# Editing a minibinder against a Bacillus DUF4878 domain-containing protein

The target is a DUF4878 domain-containing protein from Bacillus.

Target sequence: MGKLSKKKYGVLTCMVFALGISGCGVEKKKEDENAKAKKEVEKVISDQVKAFNQKDTDAYMKTYSKDIFVYDAIKEENENLLDEYDVKITIDRMKVLSINDKYATIEAKTTAKNKDKSVEYTDNVVKTRFVLEKEKDKWVITSQGMLTAETLDGESLLKERTKKES

Starting binder: MPAEFYLRMMKRMPELVREVLDDPDLSPEARARKAKELLEILDFGNAEAMDLSEDEIFDRLRAVLQ

The two are predicted to dock like this:
Amino acid sequence: MGKLSKKKYGVLTCMVFALGISGCGVEKKKEDENAKAKKEVEKVISDQVKAFNQKDTDAYMKTYSKDIFVYDAIKEENENLLDEYDVKITIDRMKVLSINDKYATIEAKTTAKNKDKSVEYTDNVVKTRFVLEKEKDKWVITSQGMLTAETLDGESLLKERTKKES
Amino acid sequence: MPAEFYLRMMKRMPELVREVLDDPDLSPEARARKAKELLEILDFGNAEAMDLSEDEIFDRLRAVLQ
């Protein structure tokens, strides 16, 4: 009586346990791969900031895909900024918005301060969205856009840009 | 990047838009890809550009030239 009930219960428990273990193992491996990819994507943004602060245009440009249309324009404007100012950038925070095995989207909030006080400059805080693509096991930036830009006091730089354009 | 980088890129947009729209050697697929790149910069990373049709993307780029 008790032995027969225990045998039936034991078999069902083993079958459920085996199925549960298989599912957990697959789900955990996927989570570990996503966490690794997230860190790799974050490192691309950190490497770009480091290269900019070091005035290393070659390292800066290596964070971009060479296949994007605006590659040469990006390089030219970066070189122009490095010639005009001594801006240093700090990363205030980053947030990976989406990631799969081929594409990622990440937002970063950064503060830019000019260290050369002999030139007029407005220190600013920018929130940027980046799109990255994995090319042959390397994450590279394929797109970026400025979501917000403010002075350190919190005044929007986009309002001043709008007035100047009109 | 500092705000000045993005603002300078914005000043280059009319020229880049003309290049995308007027290059006779681009395949339709390459033209659409380049157009989407420019629109994402112009819309400051607006995710809506990822869902737009090609015609809608081109219409928005043409508006930059006006």

All structures and binding outcomes here are computed, not measured.

## Mutant 1

The binder's leucine 16 goes to glutamine in helix 1, and leucine 38 to arginine in helix 2. Both leucines rest against the target's Phe69.

Predicted binding is far weaker than that of the running best, the starting design. Both new residues reach Phe69, but the binder's Glu19, Val20 and Lys34 lose it. Polar side chains probably make a poor enclosure for this aromatic ring.

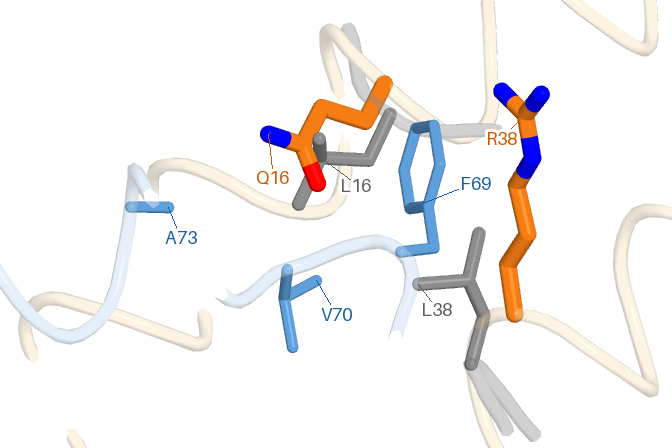
Leucine 16 to glutamine and leucine 38 to arginine near the target's Phe69, Val70 and Ala73, with old side chains gray, new ones orange and target residues blue. Dashes in these pictures mark polar contacts in a single prediction; the text counts only contacts that most of the models share.

## Mutant 2

Glutamate 4 to lysine, in helix 1, accompanies leucine 38 to arginine. Glu4 hydrogen-bonds to the target's Tyr121, while Leu38 touches its Phe69.

This mutant seems, in the prediction, to bind far less strongly. The binder shifts, Arg38 has no lasting contact, and Lys4 lies against the target's Leu81, Tyr85 and Tyr121 without the hydrogen bond. Either loss could be responsible.

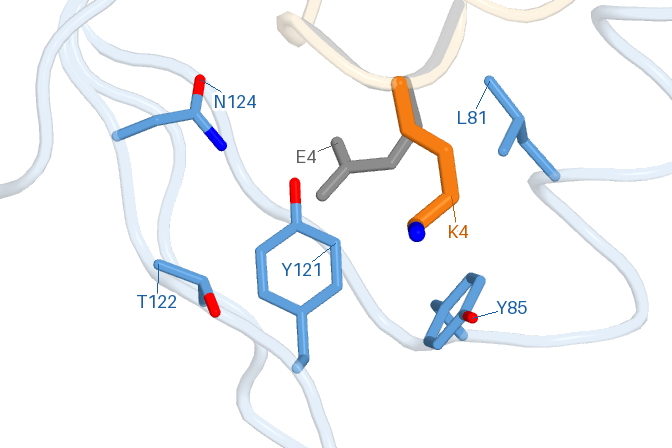
Glutamate 4 to lysine among the target's Leu81, Tyr85 and Tyr121.

## Mutant 3

In helix 2, leucine 39 goes to arginine and phenylalanine 44 to methionine. Leu39 has no regular partner on the target, and Phe44 touches its Met146.

With these edits in place, the binder plausibly binds better, by prediction, and becomes the running best. Arg39 makes no lasting contact, whereas Met44 spreads over the target's Arg129, Val131 and Ser143 through Gly145. A flexible chain may follow these strands better than a rigid ring, though neither edit is tested alone.

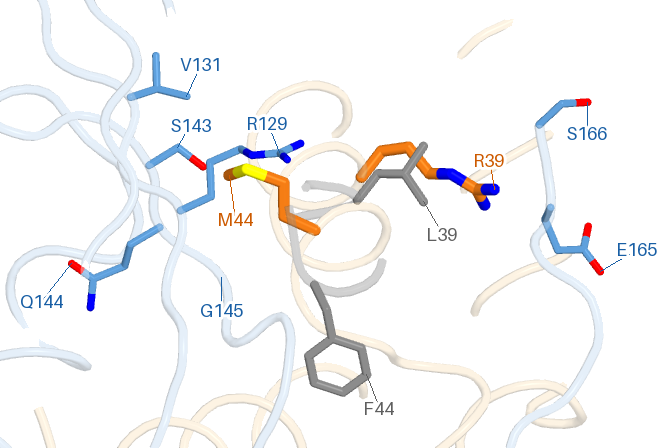
Phenylalanine 44 to methionine and leucine 39 to arginine, with the target's Arg129, Val131 and Ser143 through Gly145.

## Mutant 4

Methionine 9 goes to histidine in helix 1, and lysine 34 to phenylalanine in helix 2. Met9 lies along the target's helix at Ala73, Ile74 and Glu77, and Lys34 meets its Phe69.

Predicted binding deteriorates sharply. The complex cannot be modelled reliably, so contacts offer no explanation. A polar ring may fit poorly against Ala73 and Ile74, but that is conjecture.

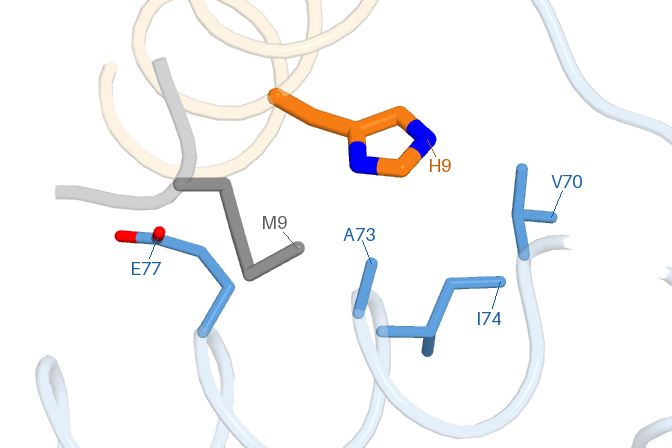
Methionine 9 to histidine beside the target's Ala73, Ile74 and Glu77.

## Mutant 5

Early in helix 1, alanine 3 goes to arginine and glutamate 4 to valine. Ala3 touches the target's Asn124 and hydrogen-bonds to it through the backbone, while Glu4 bonds to the target's Tyr121.

With these edits introduced, predicted affinity falls. Arg3 keeps the backbone bond and extends to the target's Met146, Ala149 and Leu157, and Val4 trades Tyr121 for Leu81 and Tyr85. The lost hydrogen bond, or a charge on a nonpolar patch, may outweigh the added reach.

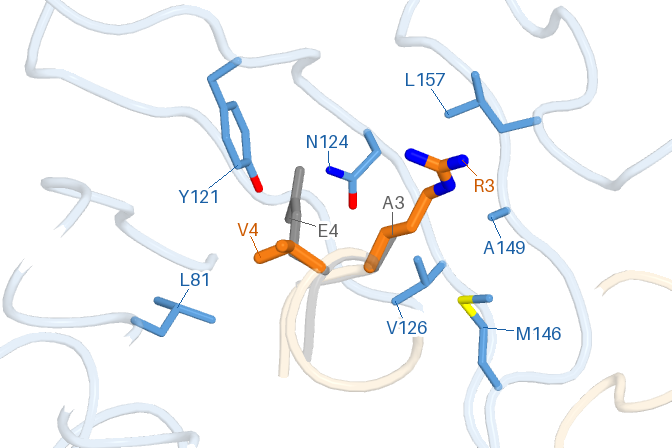
Alanine 3 to arginine and glutamate 4 to valine, with the target's Tyr121, Asn124, Met146 and Leu157.

## Mutant 6

Helix 2 takes glutamate 40 to glutamine and aspartate 43 to alanine. Neither acid holds a steady contact with the target in the running best.

The pair is predicted to favor binding and is carried forward. The binder repositions, with Gln40 against the target's Ile68 and Ala43 grazing its Ser143 through Met146. Removing two unpaired charges may ease the approach, since burying a carboxylate means stripping away its water.

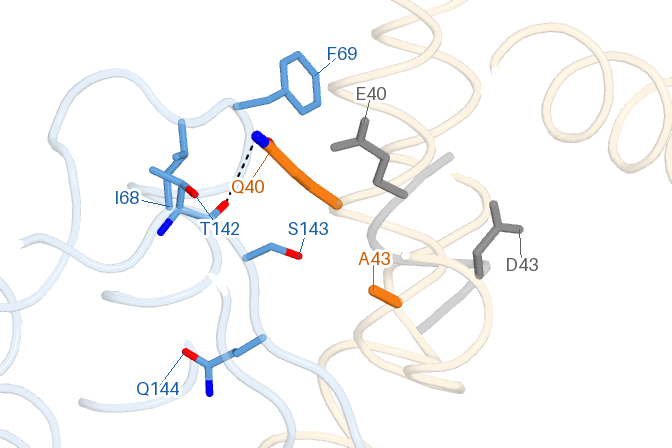
Glutamate 40 to glutamine and aspartate 43 to alanine near the target's Ile68, Phe69 and Ser143.

## Mutant 7

The edits are methionine 1 to arginine, arginine 8 to leucine, glycine 45 to glutamine and aspartate 51 to leucine. The terminal Met1 rests on the target's Phe52 and Tyr60, and Gly45 skims its Met146 and Arg161. Arg8 in helix 1 and Asp51 in helix 3 form salt bridges with the target's Glu84 and Arg129, respectively.

Computed binding is much weaker than that of the running best. No trustworthy arrangement emerges, so the cause stays unresolved among four chemically drastic edits.

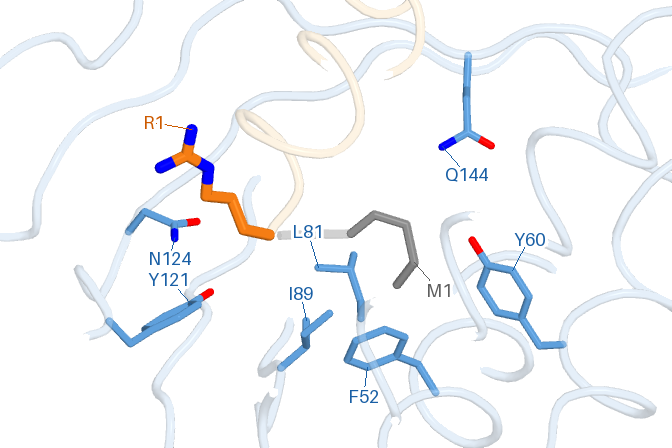
Methionine 1 to arginine, overlaid on the earlier design's pose, near the target's Phe52, Tyr60 and Ile89.

## Mutant 8

Phenylalanine 5 goes to leucine, tyrosine 6 to phenylalanine, glycine 45 to tryptophan and alanine 47 to leucine. In helix 1, Phe5 touches the target's Ile74, Glu77 and Leu81, and Tyr6 hydrogen-bonds to its Thr128 and Gln144. Gly45 skims the target's Met146, with which Ala47, in helix 3, shares a backbone hydrogen bond.

The modelled mutant appears to bind far less strongly. The pose moves, Leu5 loses Ile74, Trp45 only brushes Met146, and Leu47 disengages. Phe6 has no hydroxyl for the tyrosine's bonds, so lost polar anchors are a likely contributor.

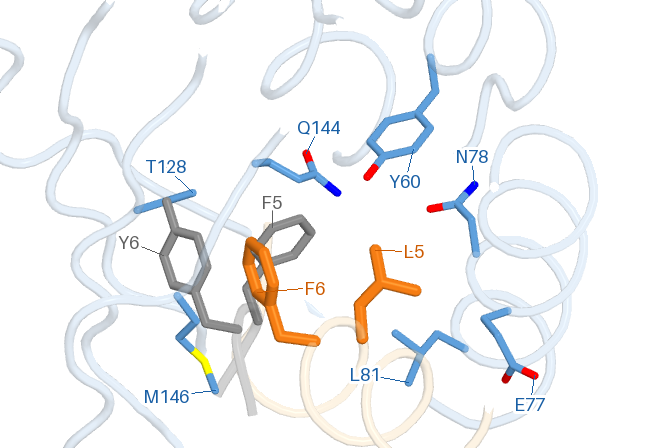
Tyrosine 6 to phenylalanine and phenylalanine 5 to leucine, with the old binder overlaid on the new pose, near the target's Leu81, Thr128 and Gln144.

## Mutant 9

The edits are methionine 1 to tyrosine, glutamate 4 to valine, phenylalanine 5 to leucine and alanine 47 to aspartate. Met1 touches the target's Phe52 and Tyr60, Glu4 and Phe5 both meet its Leu81, and Ala47 sits against its Gly145 and Leu147.

The binder plausibly binds much worse, according to the prediction. Tyr1 moves to the target's Gln144, Leu5 keeps only Glu77, and Asp47 merely grazes Arg129. The unedited Tyr6 also loses its hydrogen bonds, suggesting a general loosening.

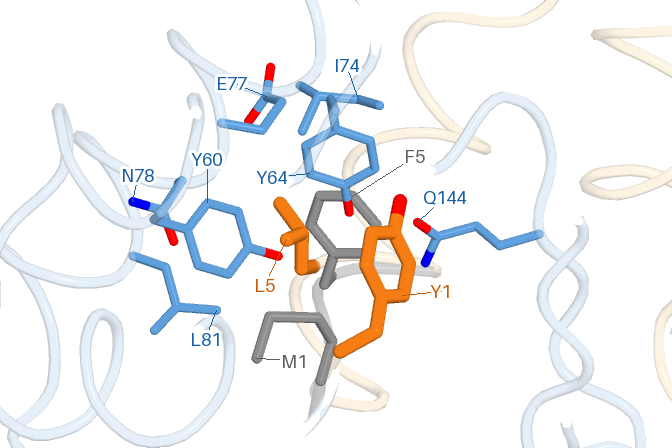
Methionine 1 to tyrosine and phenylalanine 5 to leucine near the target's Tyr60, Ile74 and Leu81.

## Mutant 10

Methionine 1 goes to glutamate and methionine 44 to valine. Met1 lies on the target's Phe52 and Tyr60, while Met44 touches its Ile74 and Gln144 and bonds backbone to backbone with Met146.

Predicted binding deteriorates greatly. Glu1 gains a hydrogen bond to Tyr60 but brings a charge against aromatic rings. The shorter, branched Val44 loses Ile74 and the Met146 bond, bonding to the target's Arg129 instead. The new bonds apparently do not compensate.

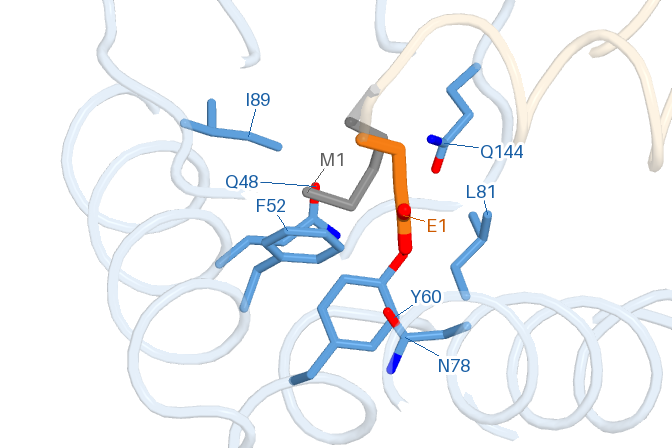
Methionine 1 to glutamate among the target's Phe52, Tyr60 and Ile89.

## Mutant 11

The edits are alanine 3 to leucine, proline 28 to glutamate, glutamate 37 to arginine and leucine 61 to glycine. Ala3 meets the target's Asn124, and Glu37, in helix 2, its Phe69. Pro28 in helix 2 and Leu61 in helix 4 make no lasting target contact.

With these introduced, computed affinity rises, and the mutant becomes the running best. Leu3 keeps the backbone bond to Asn124 and adds the target's Met146, Ala149 and Leu157. Arg37 stays on Phe69, while Glu28 and Gly61 remain uninvolved. Covering a nonpolar patch without a charge is an attractive explanation, but no edit is isolated.

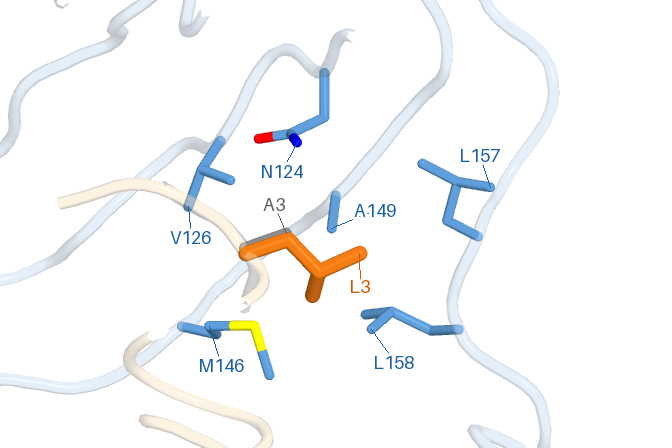
Alanine 3 to leucine beside the target's Asn124, Met146, Ala149 and Leu157.

## Mutant 12

Leucine 3 goes to arginine, glutamate 4 to lysine, arginine 12 to lysine and arginine 37 to glutamine. Leu3 covers the target's Met146 patch, and Glu4 hydrogen-bonds to its Tyr121 and Asn124. Arg12, in helix 1, pairs with the target's Glu76 and Glu77, and Arg37 touches its Phe69.

Applied to the running best, this set strongly disfavors predicted binding. The binder shifts. Gln37 gains bonds to the target's backbone, but Lys4 loses both hydrogen bonds and Lys12 its bridge to Glu77. Arg3 touches the same residues as leucine, so any cost there probably reflects its chemistry.

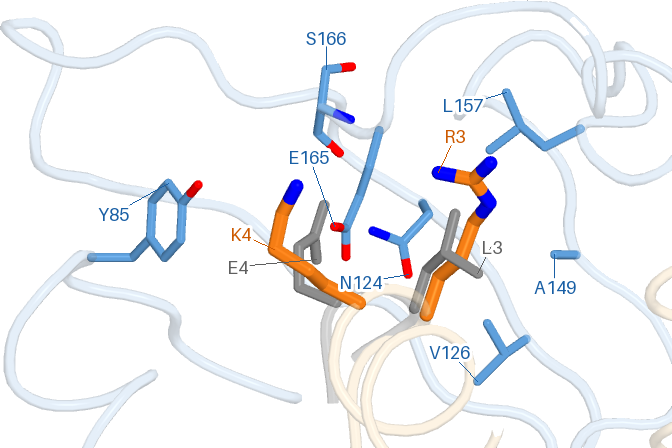
Leucine 3 to arginine and glutamate 4 to lysine near the target's Tyr85, Asn124 and Leu157.

## Mutant 13

Tyrosine 6 goes to threonine and, in helix 3, methionine 50 to tyrosine. Tyr6 bonds to the target's Thr128 and Gln144, and Met50 lies across its Arg129, Val131, Ser143 and Gln144.

Predicted binding is far weaker than that of the running best. Thr6 touches only the target's Met146, and Tyr50 finds no stable partner. Threonine's hydroxyl is probably too close to the backbone to stand in for tyrosine's, and a ring at 50 may be too bulky.

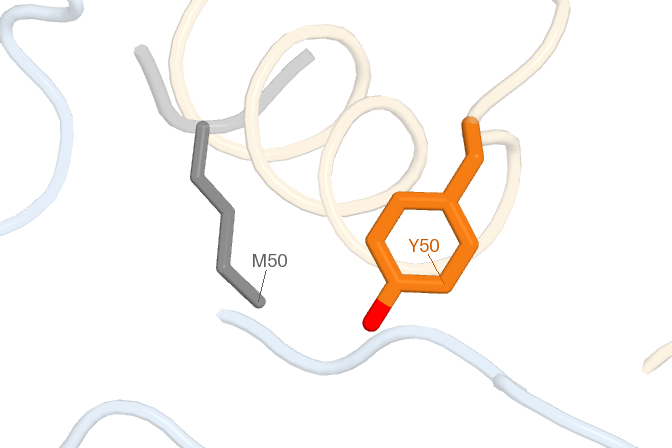
Methionine 50 to tyrosine, with the old binder overlaid on the new pose.

## Mutant 14

The edits are tyrosine 6 to phenylalanine, methionine 9 to leucine, arginine 12 to lysine and alanine 47 to glutamate. Tyr6 and Ala47 hydrogen-bond to the target's strands, while Met9 and Arg12 face its helix around Ala73 and Glu77.

This mutant is expected to bind much less strongly. Leu9 retains Ala73 and Ile74, and Lys12 keeps both salt bridges. Phe6 loses its hydrogen bonds and Glu47 detaches, making those two the likelier causes.

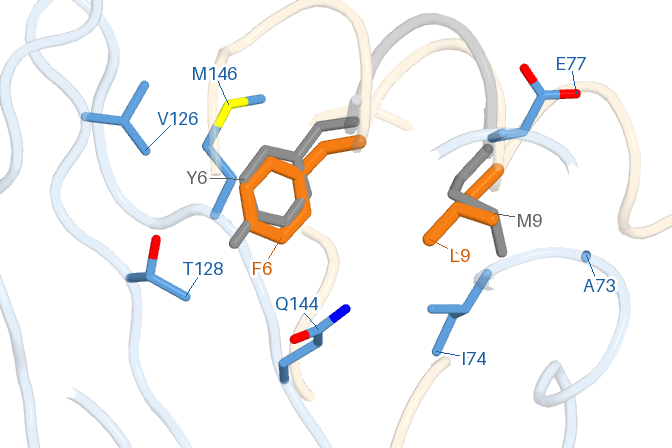
Tyrosine 6 to phenylalanine and methionine 9 to leucine, with the target's Ala73, Ile74, Thr128 and Gln144.

## Mutant 15

Glutamate 19 goes to arginine in helix 1, and alanine 47 to phenylalanine. Glu19 touches the target's Phe69, and Ala47 nestles against its Gly145 through Leu147.

With both in place, the modelled binder plausibly binds far worse. Neither new residue holds a contact. Nonpolar, acidic and aromatic replacements at 47 have all lost the backbone bond to Met146, suggesting room for only a small side chain.

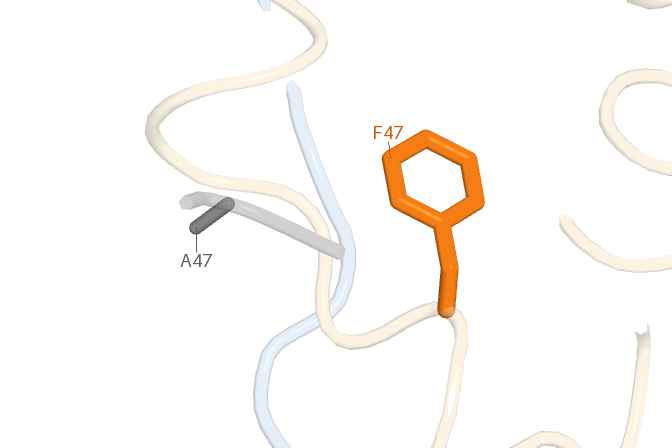
Alanine 47 to phenylalanine, with the old binder overlaid on the new pose.

## Mutant 16

Arginine 8 goes to serine and methionine 50 to glutamate. Arg8 forms salt bridges with the target's Glu77 and Glu84, and Met50 rests on its strands around Val131 and Ser143.

Predicted binding holds roughly steady, and the running best stays. Ser8 hydrogen-bonds to Glu77, while Glu50 keeps Val131 and bonds to Ser143. These bonds may offset the losses, or the original contacts may contribute little.

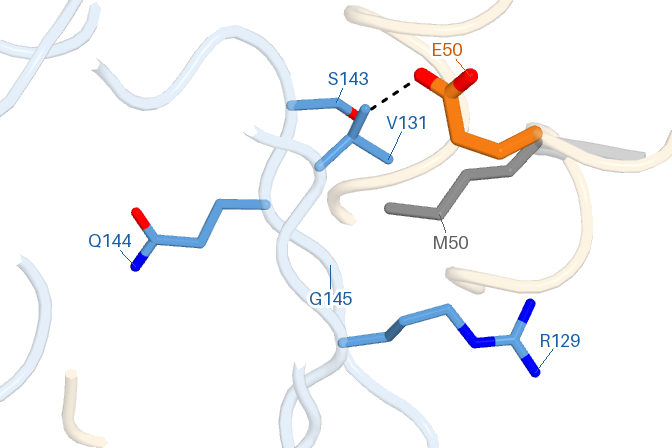
Methionine 50 to glutamate near the target's Arg129, Val131 and Ser143.

## Mutant 17

Proline 2, in the opening loop, goes to valine, and aspartate 51 to threonine. Pro2 sits among the target's Phe52, Leu81, Val87 and Ile89, and Asp51 pairs with its Arg129.

Computed affinity is about level, leaving the running best in place. Val2 keeps those nonpolar partners and adds the target's Ala112, while the binder's Met1 leaves Phe52 and Tyr60 for Gln48 and Val49. Thr51 loses the salt bridge, which may be dispensable or offset by the new packing.

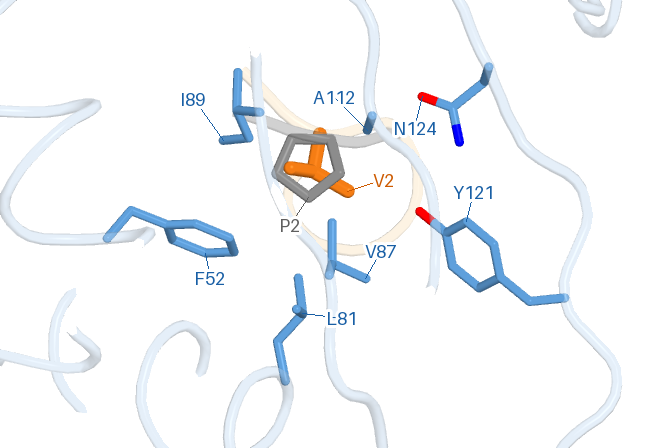
Proline 2 to valine among the target's Phe52, Leu81, Val87, Ile89 and Ala112.

## Mutant 18

In helix 2, arginine 37 goes to lysine and glutamine 40 to asparagine. Arg37 touches the target's Phe69, while Gln40 rests on its Ile68 and bonds to the Phe69 backbone.

The pair is predicted to be about neutral and is not carried forward. Lys37 keeps Phe69, but the shorter Asn40 loses the hydrogen bond and only skims the target. Being uncharged may matter more at 40 than making that bond.

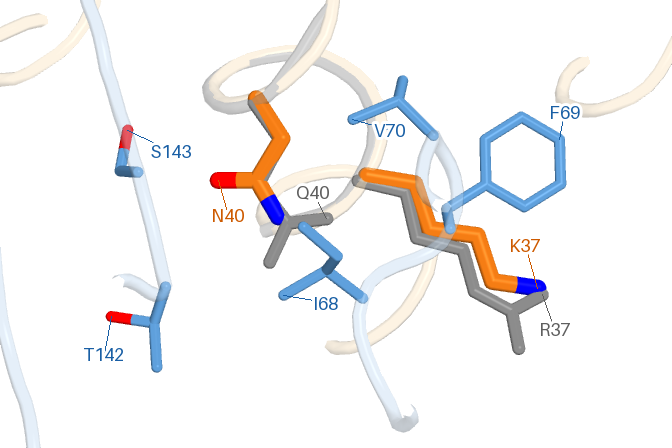
Glutamine 40 to asparagine and arginine 37 to lysine near the target's Ile68, Phe69 and Ser143.

## The overall best design

The best design is mutant 11, which also carries the edits of mutants 3 and 6. It is predicted to bind far better than the start, with a confidently modelled interface.

Final binder: MPLEFYLRMMKRMPELVREVLDDPDLSEEARARKAKRLRQILAMGNAEAMDLSEDEIFDRGRAVLQ

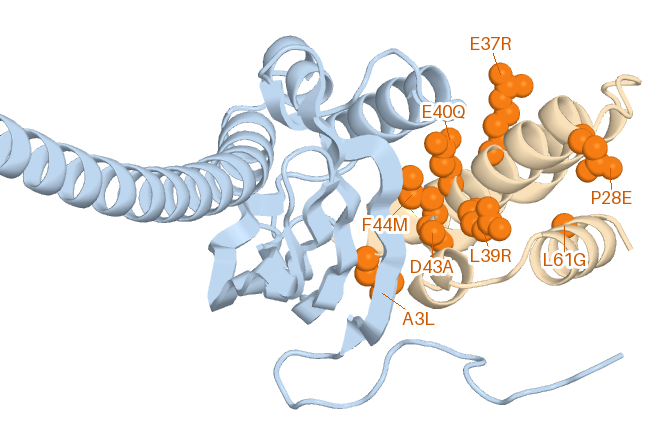
The whole final complex, with the target pale blue, the binder pale orange and side chains that differ from the start as orange spheres.

## What this target wants from a binder

Since edits always come in groups, each preference is an inference. At the binder's N-terminus, the predictions favor nonpolar residues: methionine at 1, proline or valine at 2, and leucine at 3 against the target's Met146, Ala149 and Leu157. Along helix 1, they favor keeping Glu4 and Tyr6 for hydrogen bonds, Phe5 and Met9 for packing on the target's Ile74, and Arg12 opposite its Glu76 and Glu77.

Around the target's Phe69, they favor leucines at binder positions 16 and 38. Near its strand from Ser143 to Leu147, they favor uncharged residues at 40 and 43, methionine at 44 and alanine at 47, which preserves a backbone bond. Positions 8, 37, 50 and 51 accept some variation.

The predictions disfavor charges at 1, 3 and 38, losing the glutamate at 4 or the tyrosine at 6, and any of the larger side chains tried at 47.